# Varying a nanobody against isoprenyl transferase

The target is an isoprenyl transferase from Actinomycetota: MRNLVYRLYEGRLERQLDKSNIPQHIAVMLDGNRRWADKKNGSKAKAGHVAGAQKIFDFLSWCDGLQVPVVTLYLLSTENLKRRDSEELKDLLVILTGLAQEMVRRGNWKLRLVGDRRSLPPNFLEVLEQSELASRDTQGAQVNLAIGYGGRQEITDAMRSIVRDSISHGSDLEKLADSLTPELIAKHLYTSDQPDPDLIIRTSGEQRLSGFLLWQSSNSELYFEEALWPDFRRVDFLRAIRAFARRHRRFGA

The starting nanobody is: EVQLVESGGGLVQAGGSLRLFCAASGFTVSTYRMAWLRQAPGKRREWVALININGYTNYAKSVKDRFTISRDNAKNTVSLQMNSLKPEDTAIYFCAKRGRSARRGFDSWGQGTQVTVSS

Structure prediction before any mutation:
């Protein structure tokens, strides 16, 4: 009876959505895997990360159903790389390798690594880069894998890129300073060829962005979900989309 | 500078077909959601067809299966094939670009092209 009620409610939510108000770019902070595992009779963090990786395929299928063209998954921050226990980090990297390879195998998504590649172990980076290459011609949504990502690092890398371009063109410092605009900085971000995120969802009840897409999120709708990521349901997803659609104009200005 | 110039409108009998064209300059059409909007006299502007960055398309219920939006990346153009036209399709049709931020929705459109469908 509850499953039928949810399916009817989901159908109603979908029918009420105006296609012009569907987000172009959804970003998600997949939080709560460790707490989910702990609640499952103190299971190790690995079990939570496995469950979280499986939920990603549900989420991507829901995005595909709404024809969302860009999705960003916050999978591993620079802080996670520095602070996680070495055994947990090793398990997580194996799980992320498997996730990327399975995404390629399914053939539905174009993958892109977003983050500081220099911060990643070389053999792990190689798998991610091969996954990008293997999926580059896929006819589907663009999926950004934010791995080794930090917002401050991204802005630093963008500024470094601007300075190096200026040097290669022989510009002096005054011309460089005069050329700096928000538009120029945006052109040098990891996602410079993509729209900014329209909707950012964070699970597990945390009400902050923690530096995720620091520059790009300035005009994003933020949706904070109480559910832990492995428990995130399609009805929760549709509620986030409805909240987004209700708050945005349909035609310009 | 972003510019969108619509063309191909005109007078057509009910049941007929018409193809609209949108020439874009100042941006790349494949990097934004593009749409055709229309506005009939005394009515609000409404979207009728859209094409997403990844090539996915969507249509308003009133035009589904009769209209086809497409994009030519080499020419930087968007077009709308309109078949089985009805008097209710009479409107000014606008080619629109969605902004980088969702807060603004469609942030640019052209002057429009008139489509008139006689009964």
């Amino acid at each position: 009876m509850r499953n039928l009620v949810y399916r009817l409610y989901e159908g109603r939510l979908e029918r009420q959505l105006d296609k012009s108000n569907i987000p172009q770019h959804i970003a998600v902070m997949l939080d709560g895997n460790r707490r989910w595992a702990d609640k499952k009779n103190g299971s190790k963090a690995k079990a939570g990360h496995v469950a979280g990786a499986q939920k990603i395929f549900d989420f991507l299928s829901w995005c595909d159903g709404l024809q969302v063209p860009v999705v960003t998954l916050y999978l591993l921050s620079t802080e996670n790389l520095k602070r996680r226990d070495s055994e947990e980090l090793k398990d997580l990297l194996v799980i992320l390798t498997g996730l990327a390879q399975e995404m390629v195998r399914r053939g539905n998504w174009k993958l892109r690594l977003v983050g500081d590649r220099r911060s990643l172990p070389p053999n792990f980076l190689e798998v991610l880069e091969q996954s990008e290459l293997a999926s580059r011609d896929t006819q589907g949504a663009q999926v950004n894998l934010a791995i080794g990502y930090g917002g401050r690092q991204e802005i630093t890398d963008a500024m470094r890129s601007i300075v190096r371009d200026s040097i290669s063109h022989g510009s002096d410092l005054e011309k460089l300073a005069d050329s700096l605009t928000p538009e120029l900085i945006a052109k040098h971000l990891y996602t410079s060829d993509q729209p900014d995120p329209d909707l950012i969802i964070r699970t597990s009840g945390e009400q902050r962005l923690s530096g995720f897409l620091l520059w790009q999120s300035s005009n994003s709708e933020l949706y904070f979900e109480e559910a832990l990521w492995p428990d995130f349901r399609r009805v929760d997803f549709l509620r986030a989309i409805r909240a987004f659609a209700r708050r945005h104009r349909r035609f310009g200005a | 500078e972003v510019q969108l110039v619509e063309s191909g409108g005109g007078l057509v009998q009910a049941g007929g077909s018409l193809r609209l064209f949108c020439a874009a300059s100042g941006f790349t059409v494949s990097t934004y959601r593009m749409a055709w909007l229309r506005q009939a006299p005394g009515k609000r502007r409404e979207w009728v067809a859209l094409i997403n960055i990844n090539g996915y398309t969507n249509y308003a219920k009133s035009v589904k299966d009769r209209f086809t939006i497409s994009r030519d990346n080499a020419k930087n153009t968007v077009s709308l094939q309109m078949n089985s036209l009805k008097p209710e399709d009479t409107a000014i049709y606008f080619c629109a670009k969605r902004g980088r931020s969702a807060r603004r929705g469609f942030d640019s459109w052209g002057q429009g092209t008139q489509v008139t469908v006689s009964s």

The binder's CDR3 loop meets the target's acidic Asp196 and Asp198, CDR2 lies against target Gln67 and Pro69, and CDR1 reaches target Gln24. Framework side chains cover the target's Asp18 to Ser20 and Phe251.

All structures and outcomes here are computed predictions, not measurements. Each variant is built on the current lead, the best design so far, and compared with it.

## N52I

Is the N52I variant predicted to bind less well than the starting design? Yes, less well. In CDR2, Asn52 rests against target Pro69. The isoleucine variant cannot be placed reliably, so a poor fit for its branched, nonpolar side chain is only an inference.

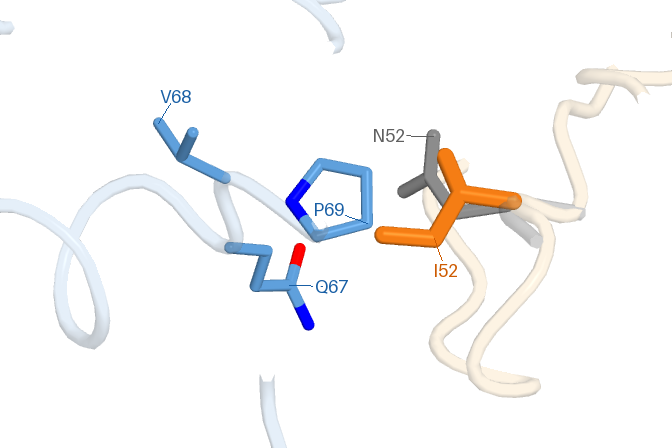
N52I overlaid on the earlier pose near target Gln67 and Pro69, with the old side chain gray, the new one orange and target residues blue. In every panel, a dashed line is a polar contact in that particular model; only those that persist from model to model count as bonds in the text.

## R100P

Is R100P likely to reinforce the interaction? No, it likely undermines it. Arg100 in CDR3 forms a salt bridge with target Asp196 and hydrogen-bonds to the backbone of target Gln194. Proline's position is uncertain, but its side chain can supply neither bond.

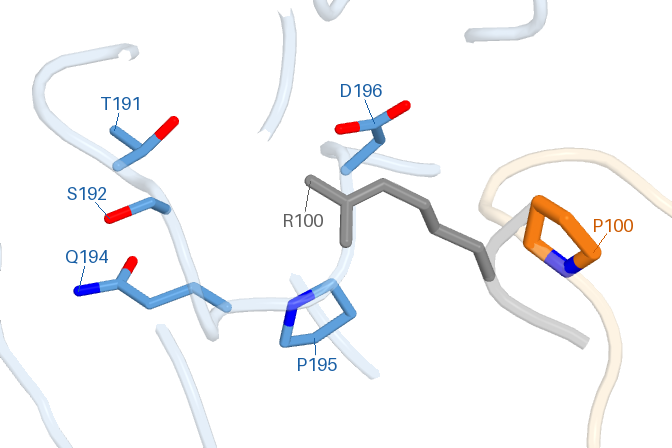
R100P beside target Gln194 and Asp196.

## R100P+R104Y

Which word describes the predicted effect of R100P+R104Y on binding? Decline. Arg104, also in CDR3, shares a backbone hydrogen bond with target Gly252. No dependable arrangement emerges for the pair, and since R100P hurts alone, tyrosine need not be responsible.

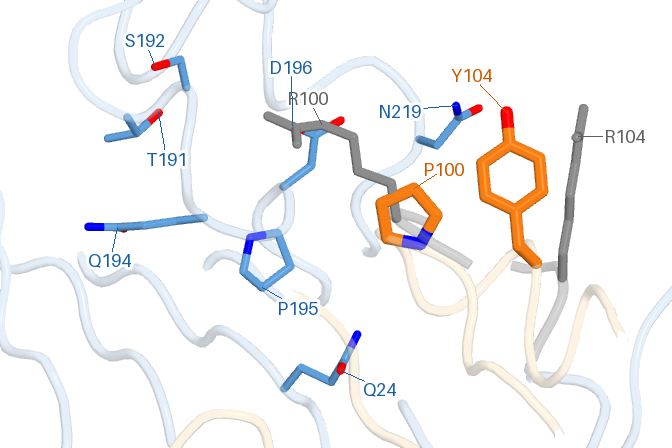
R100P+R104Y on the earlier pose, near target Asp196 and Asn219.

## R100P+R104E

What does R100P+R104E do to the modelled strength of the complex? It weakens it. CDR3 loses two positive charges and gains a negative one, and its new contacts are unclear. Losing Arg100's salt bridge may again be explanation enough.

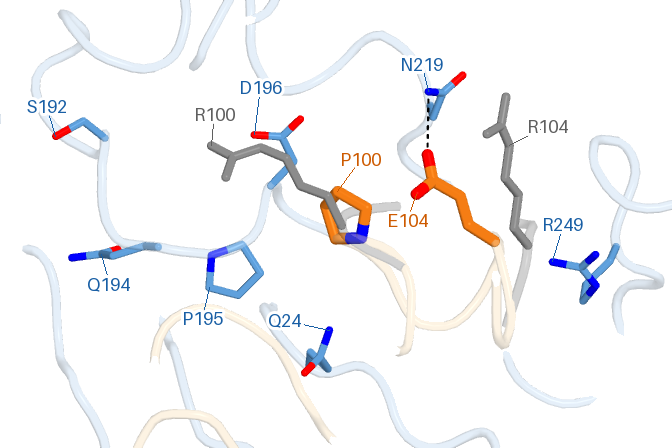
R100P+R104E with target Asp196, Asn219 and Arg249.

## I53T

Is I53T a predicted gain, loss or wash? A gain, and it becomes the current lead. Ile53 in CDR2 leans on target Pro195, whereas the smaller, polar threonine only grazes target Pro69, Val70 and Pro195. Binder Arg100 gains a backbone hydrogen bond with target Asp196, so less bulk here may let CDR3 settle better.

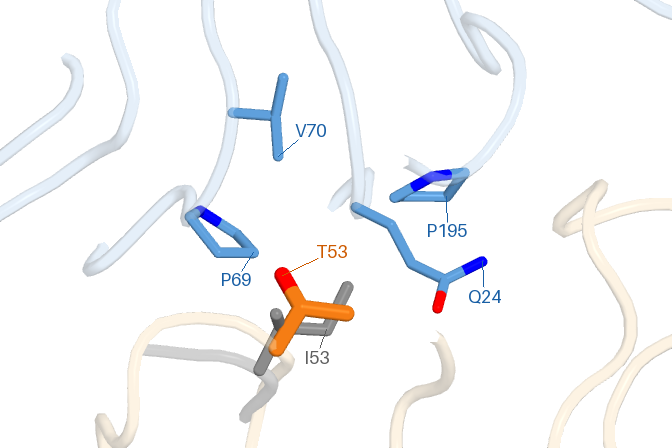
I53T among target Pro69, Val70 and Pro195.

## N54D

Is the N54D variant expected to bind less well than the current lead? Yes, far less well. Asn54 in CDR2 touches target Pro69, and with aspartate the binding geometry becomes uncertain. The two side chains are similar in size, suggesting that a charge beside this nonpolar ring is costly.

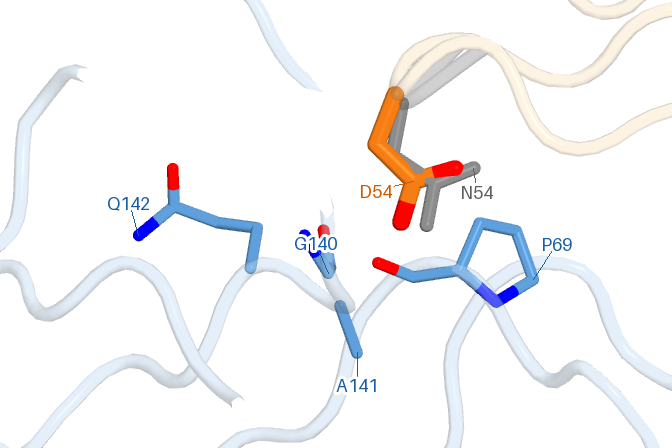
N54D on the earlier pose, near target Pro69 and Gly140.

## F106Y

Is F106Y likely to reinforce the interaction? No, it likely undermines it severely. Phe106 in CDR3 sits against target Phe251. The variant has no trustworthy placement, but tyrosine's added hydroxyl may crowd this hydrophobic contact or lack a bonding partner.

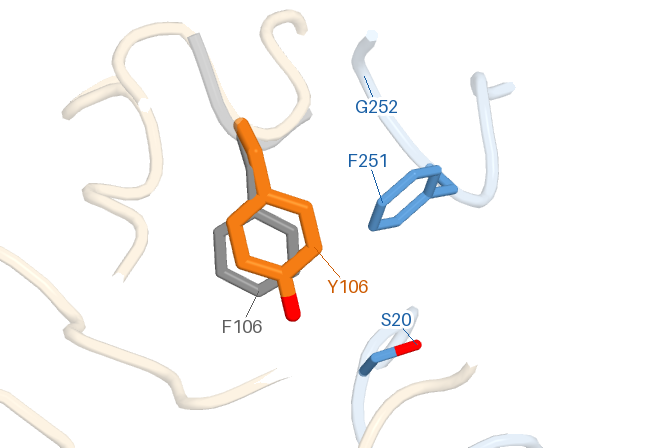
F106Y on the earlier pose, near target Phe251.

## R104Y+F106L

What is the computed consequence of R104Y+F106L? Decline, and a steep one. Binder Arg104 now only brushes target Gly252, while binder Phe106 supplies the aromatic contact with target Phe251. Losing that ring is a plausible cause, though the new contacts are unresolved and neither replacement is isolated.

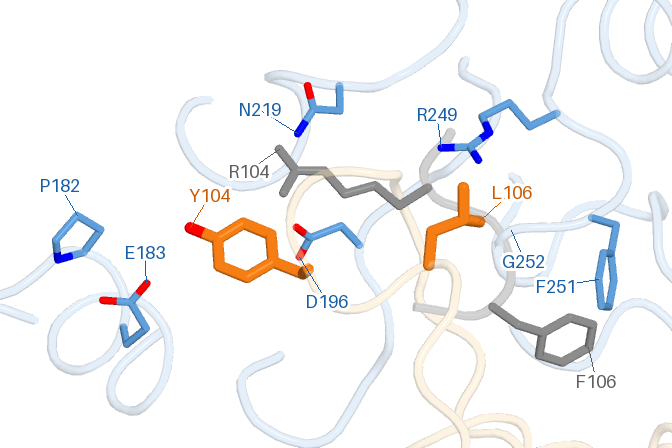
R104Y+F106L on the earlier pose, near target Phe251 and Gly252.

## T31N+Y56F

What does T31N+Y56F do to the predicted strength of the complex? It weakens it greatly. Thr31 in CDR1 skims target Asp193 and Pro195, and Tyr56 in CDR2 lies against target Gln67. One gains an amide and the other loses a hydroxyl, but without a reliable structure the contacts do not explain the drop.

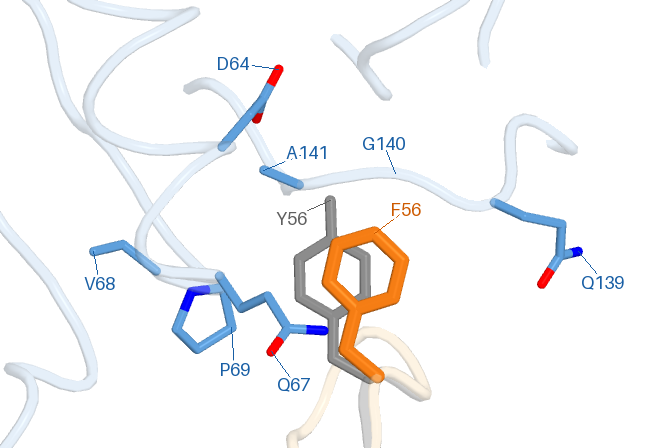
Y56F on the earlier pose, near target Gln67 and Gly140.

## Y56F+S101T

Does Y56F+S101T come out as a gain, loss or wash? A large predicted loss. Ser101 in CDR3 lightly touches target Asp198 and Asn219, and threonine adds a methyl group there. The variant's placement is uncertain. Y56F, beside target Gln67, is shared with the previous pair, which makes it a suspect without proving it responsible.

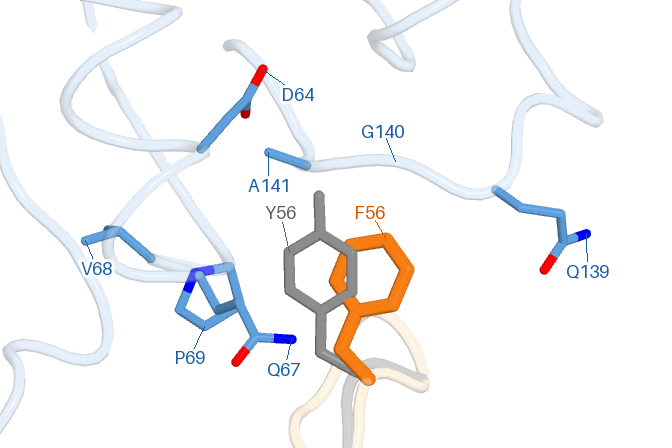
Y56F on the earlier pose, with target Gln67 and Pro69.

## R33L

Is the R33L variant predicted to bind less well than the current lead? No, far better, and it takes over as the lead. Arg33 in CDR1 hydrogen-bonds to the backbone of target Ser20 and Ile22 and contacts target Gln24. Leucine keeps only the Gln24 contact.

Elsewhere, binder Leu50 gains contact with target Lys19, and binder Asn52 bonds to the backbone of target Gln67. Binder Gly99 loses its hydrogen bond to target Gln24, and binder Arg103 its bond to the backbone of target Asn219. A compact, nonpolar side chain may seat CDR2 well enough to outweigh those losses.

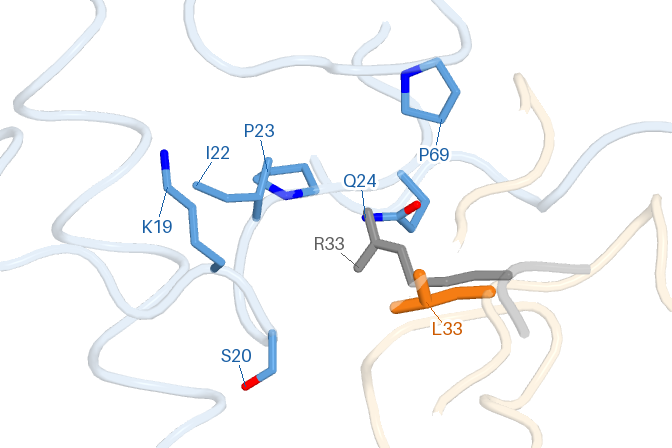
R33L beside target Ser20, Ile22 and Gln24.

## N52R+R100N

Is N52R+R100N likely to reinforce the interaction? No, it likely undermines it badly. Binder Asn52 engages target Gln67 and Pro69, while binder Arg100 bonds to target Ser192, Gln194 and Asp196. No clear binding mode emerges. Arginine may be too bulky at 52, and asparagine at 100 cannot form the salt bridge, so either could contribute.

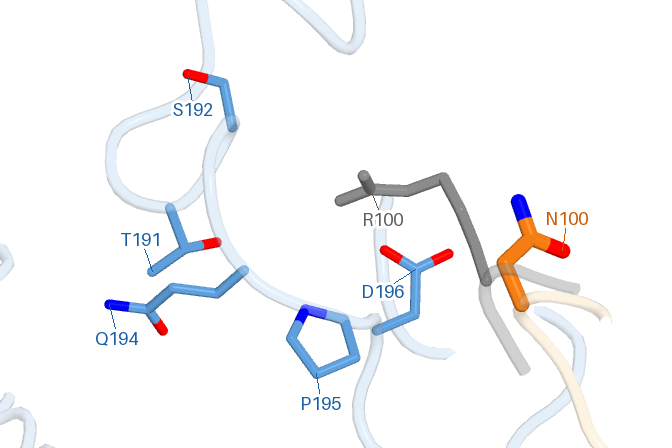
R100N on the earlier pose, near target Ser192, Gln194 and Asp196.

## N58T

Which word sums up the predicted effect of N58T? Decline. Asn58 in CDR2 touches target Lys19 and hydrogen-bonds to target Gln67. Threonine keeps the contact but loses the bond, perhaps because its hydroxyl has less reach. Binder Leu50 also loses touch with target Lys19.

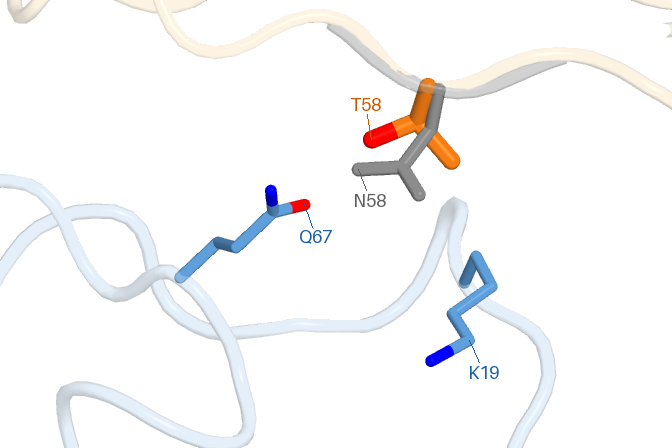
N58T with target Lys19 and Gln67.

## N54A+R104E

What does N54A+R104E do to the modelled strength of the complex? It strengthens it, and both replacements join the current lead. Binder Ala54 rests on target Pro69 as asparagine did, and binder position 104 has no lasting target contact before or after. A methyl group may suit the proline ring, but the contacts do not reveal which replacement helps.

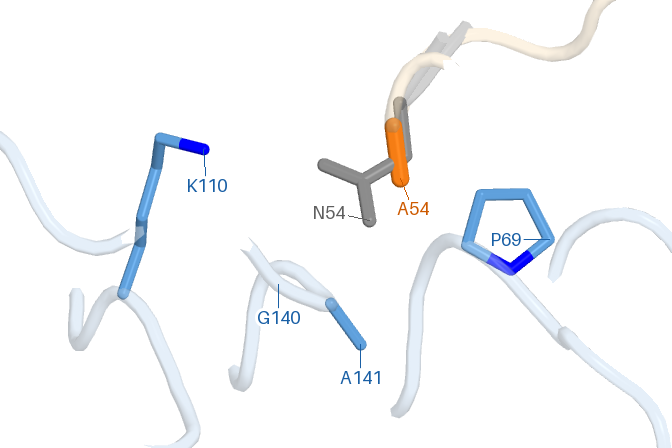
N54A near target Pro69, Gly140 and Ala141.

## R98L+G105A

Is R98L+G105A a predicted gain, loss or wash? A heavy loss. In CDR3, Arg98 lies against target Gln24 and forms a salt bridge with target Asp198, while Gly105 makes no consistent contact. The variant's geometry is unresolved. Leucine removes the charge, and alanine might restrict the loop's shape.

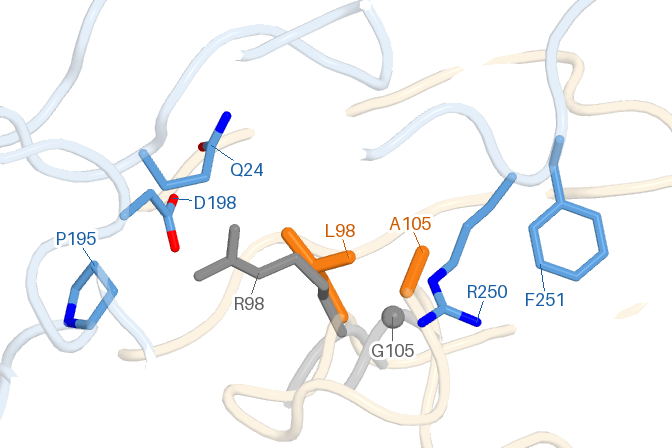
R98L+G105A on the earlier pose, near target Gln24 and Asp198.

## R103K

Is the R103K variant expected to bind less well? No, about as well, and the current lead stays. Arg103 in CDR3 hydrogen-bonds to target Asn219 and, through its own backbone, to target Arg250. Lysine simply rests against Asn219, suggesting that those bonds add little.

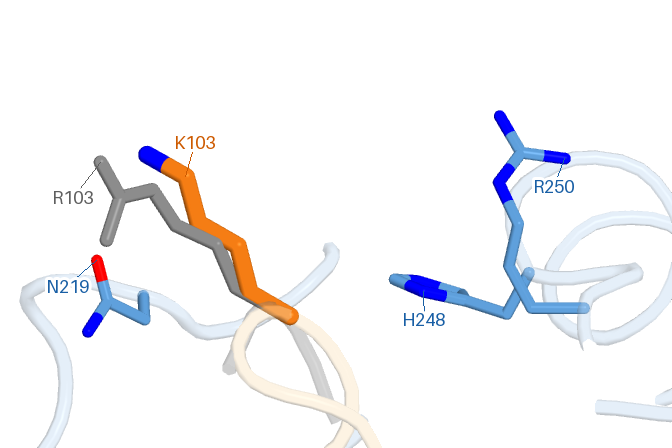
R103K beside target Asn219 and Arg250.

## Y56S

Is Y56S likely to reinforce the interaction? No, it likely leaves it much as it is, so binder Tyr56 stays. The far smaller serine still touches target Gln67, which suggests that the aromatic ring is dispensable.

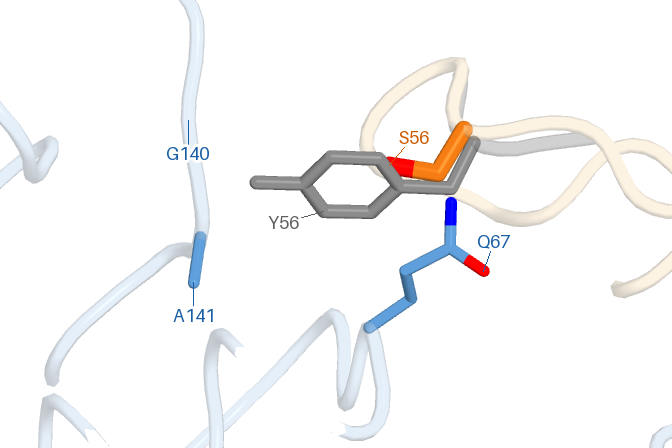
Y56S beside target Gln67 and Gly140.

## The resulting design

The best design carries R33L+I53T+N54A+R104E. It ranks far above the start, and its interface is predicted with confidence.

Its sequence is: EVQLVESGGGLVQAGGSLRLFCAASGFTVSTYLMAWLRQAPGKRREWVALINTAGYTNYAKSVKDRFTISRDNAKNTVSLQMNSLKPEDTAIYFCAKRGRSAREGFDSWGQGTQVTVSS

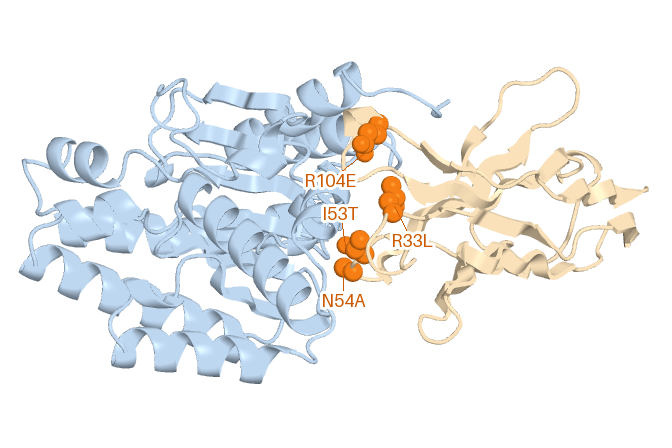
The final complex, with the target pale blue, the binder pale orange and the side chains changed from the start as orange spheres.

## What this target wants

The predictions favor arginines at binder positions 98 and 100, paired with target Asp198 and Asp196, and phenylalanine at 106 against target Phe251. They also favor asparagines at 52 and 58, both hydrogen-bonded to target Gln67. Binder Trp47 and Ala102 add further hydrogen bonds, though no variant tests them.

Smaller side chains fare better at two binder positions: leucine over arginine at 33, and threonine over isoleucine at 53. Alanine at 54 and glutamate at 104 are favored as a pair, while lysine at 103 and serine at 56 are tolerated.

The predictions argue against removing either salt-bridging arginine, and against isoleucine at 52, aspartate at 54, threonine at 58 or tyrosine at 106. For Arg98, as for the disfavored Y56F and F106L, the evidence comes only from paired replacements.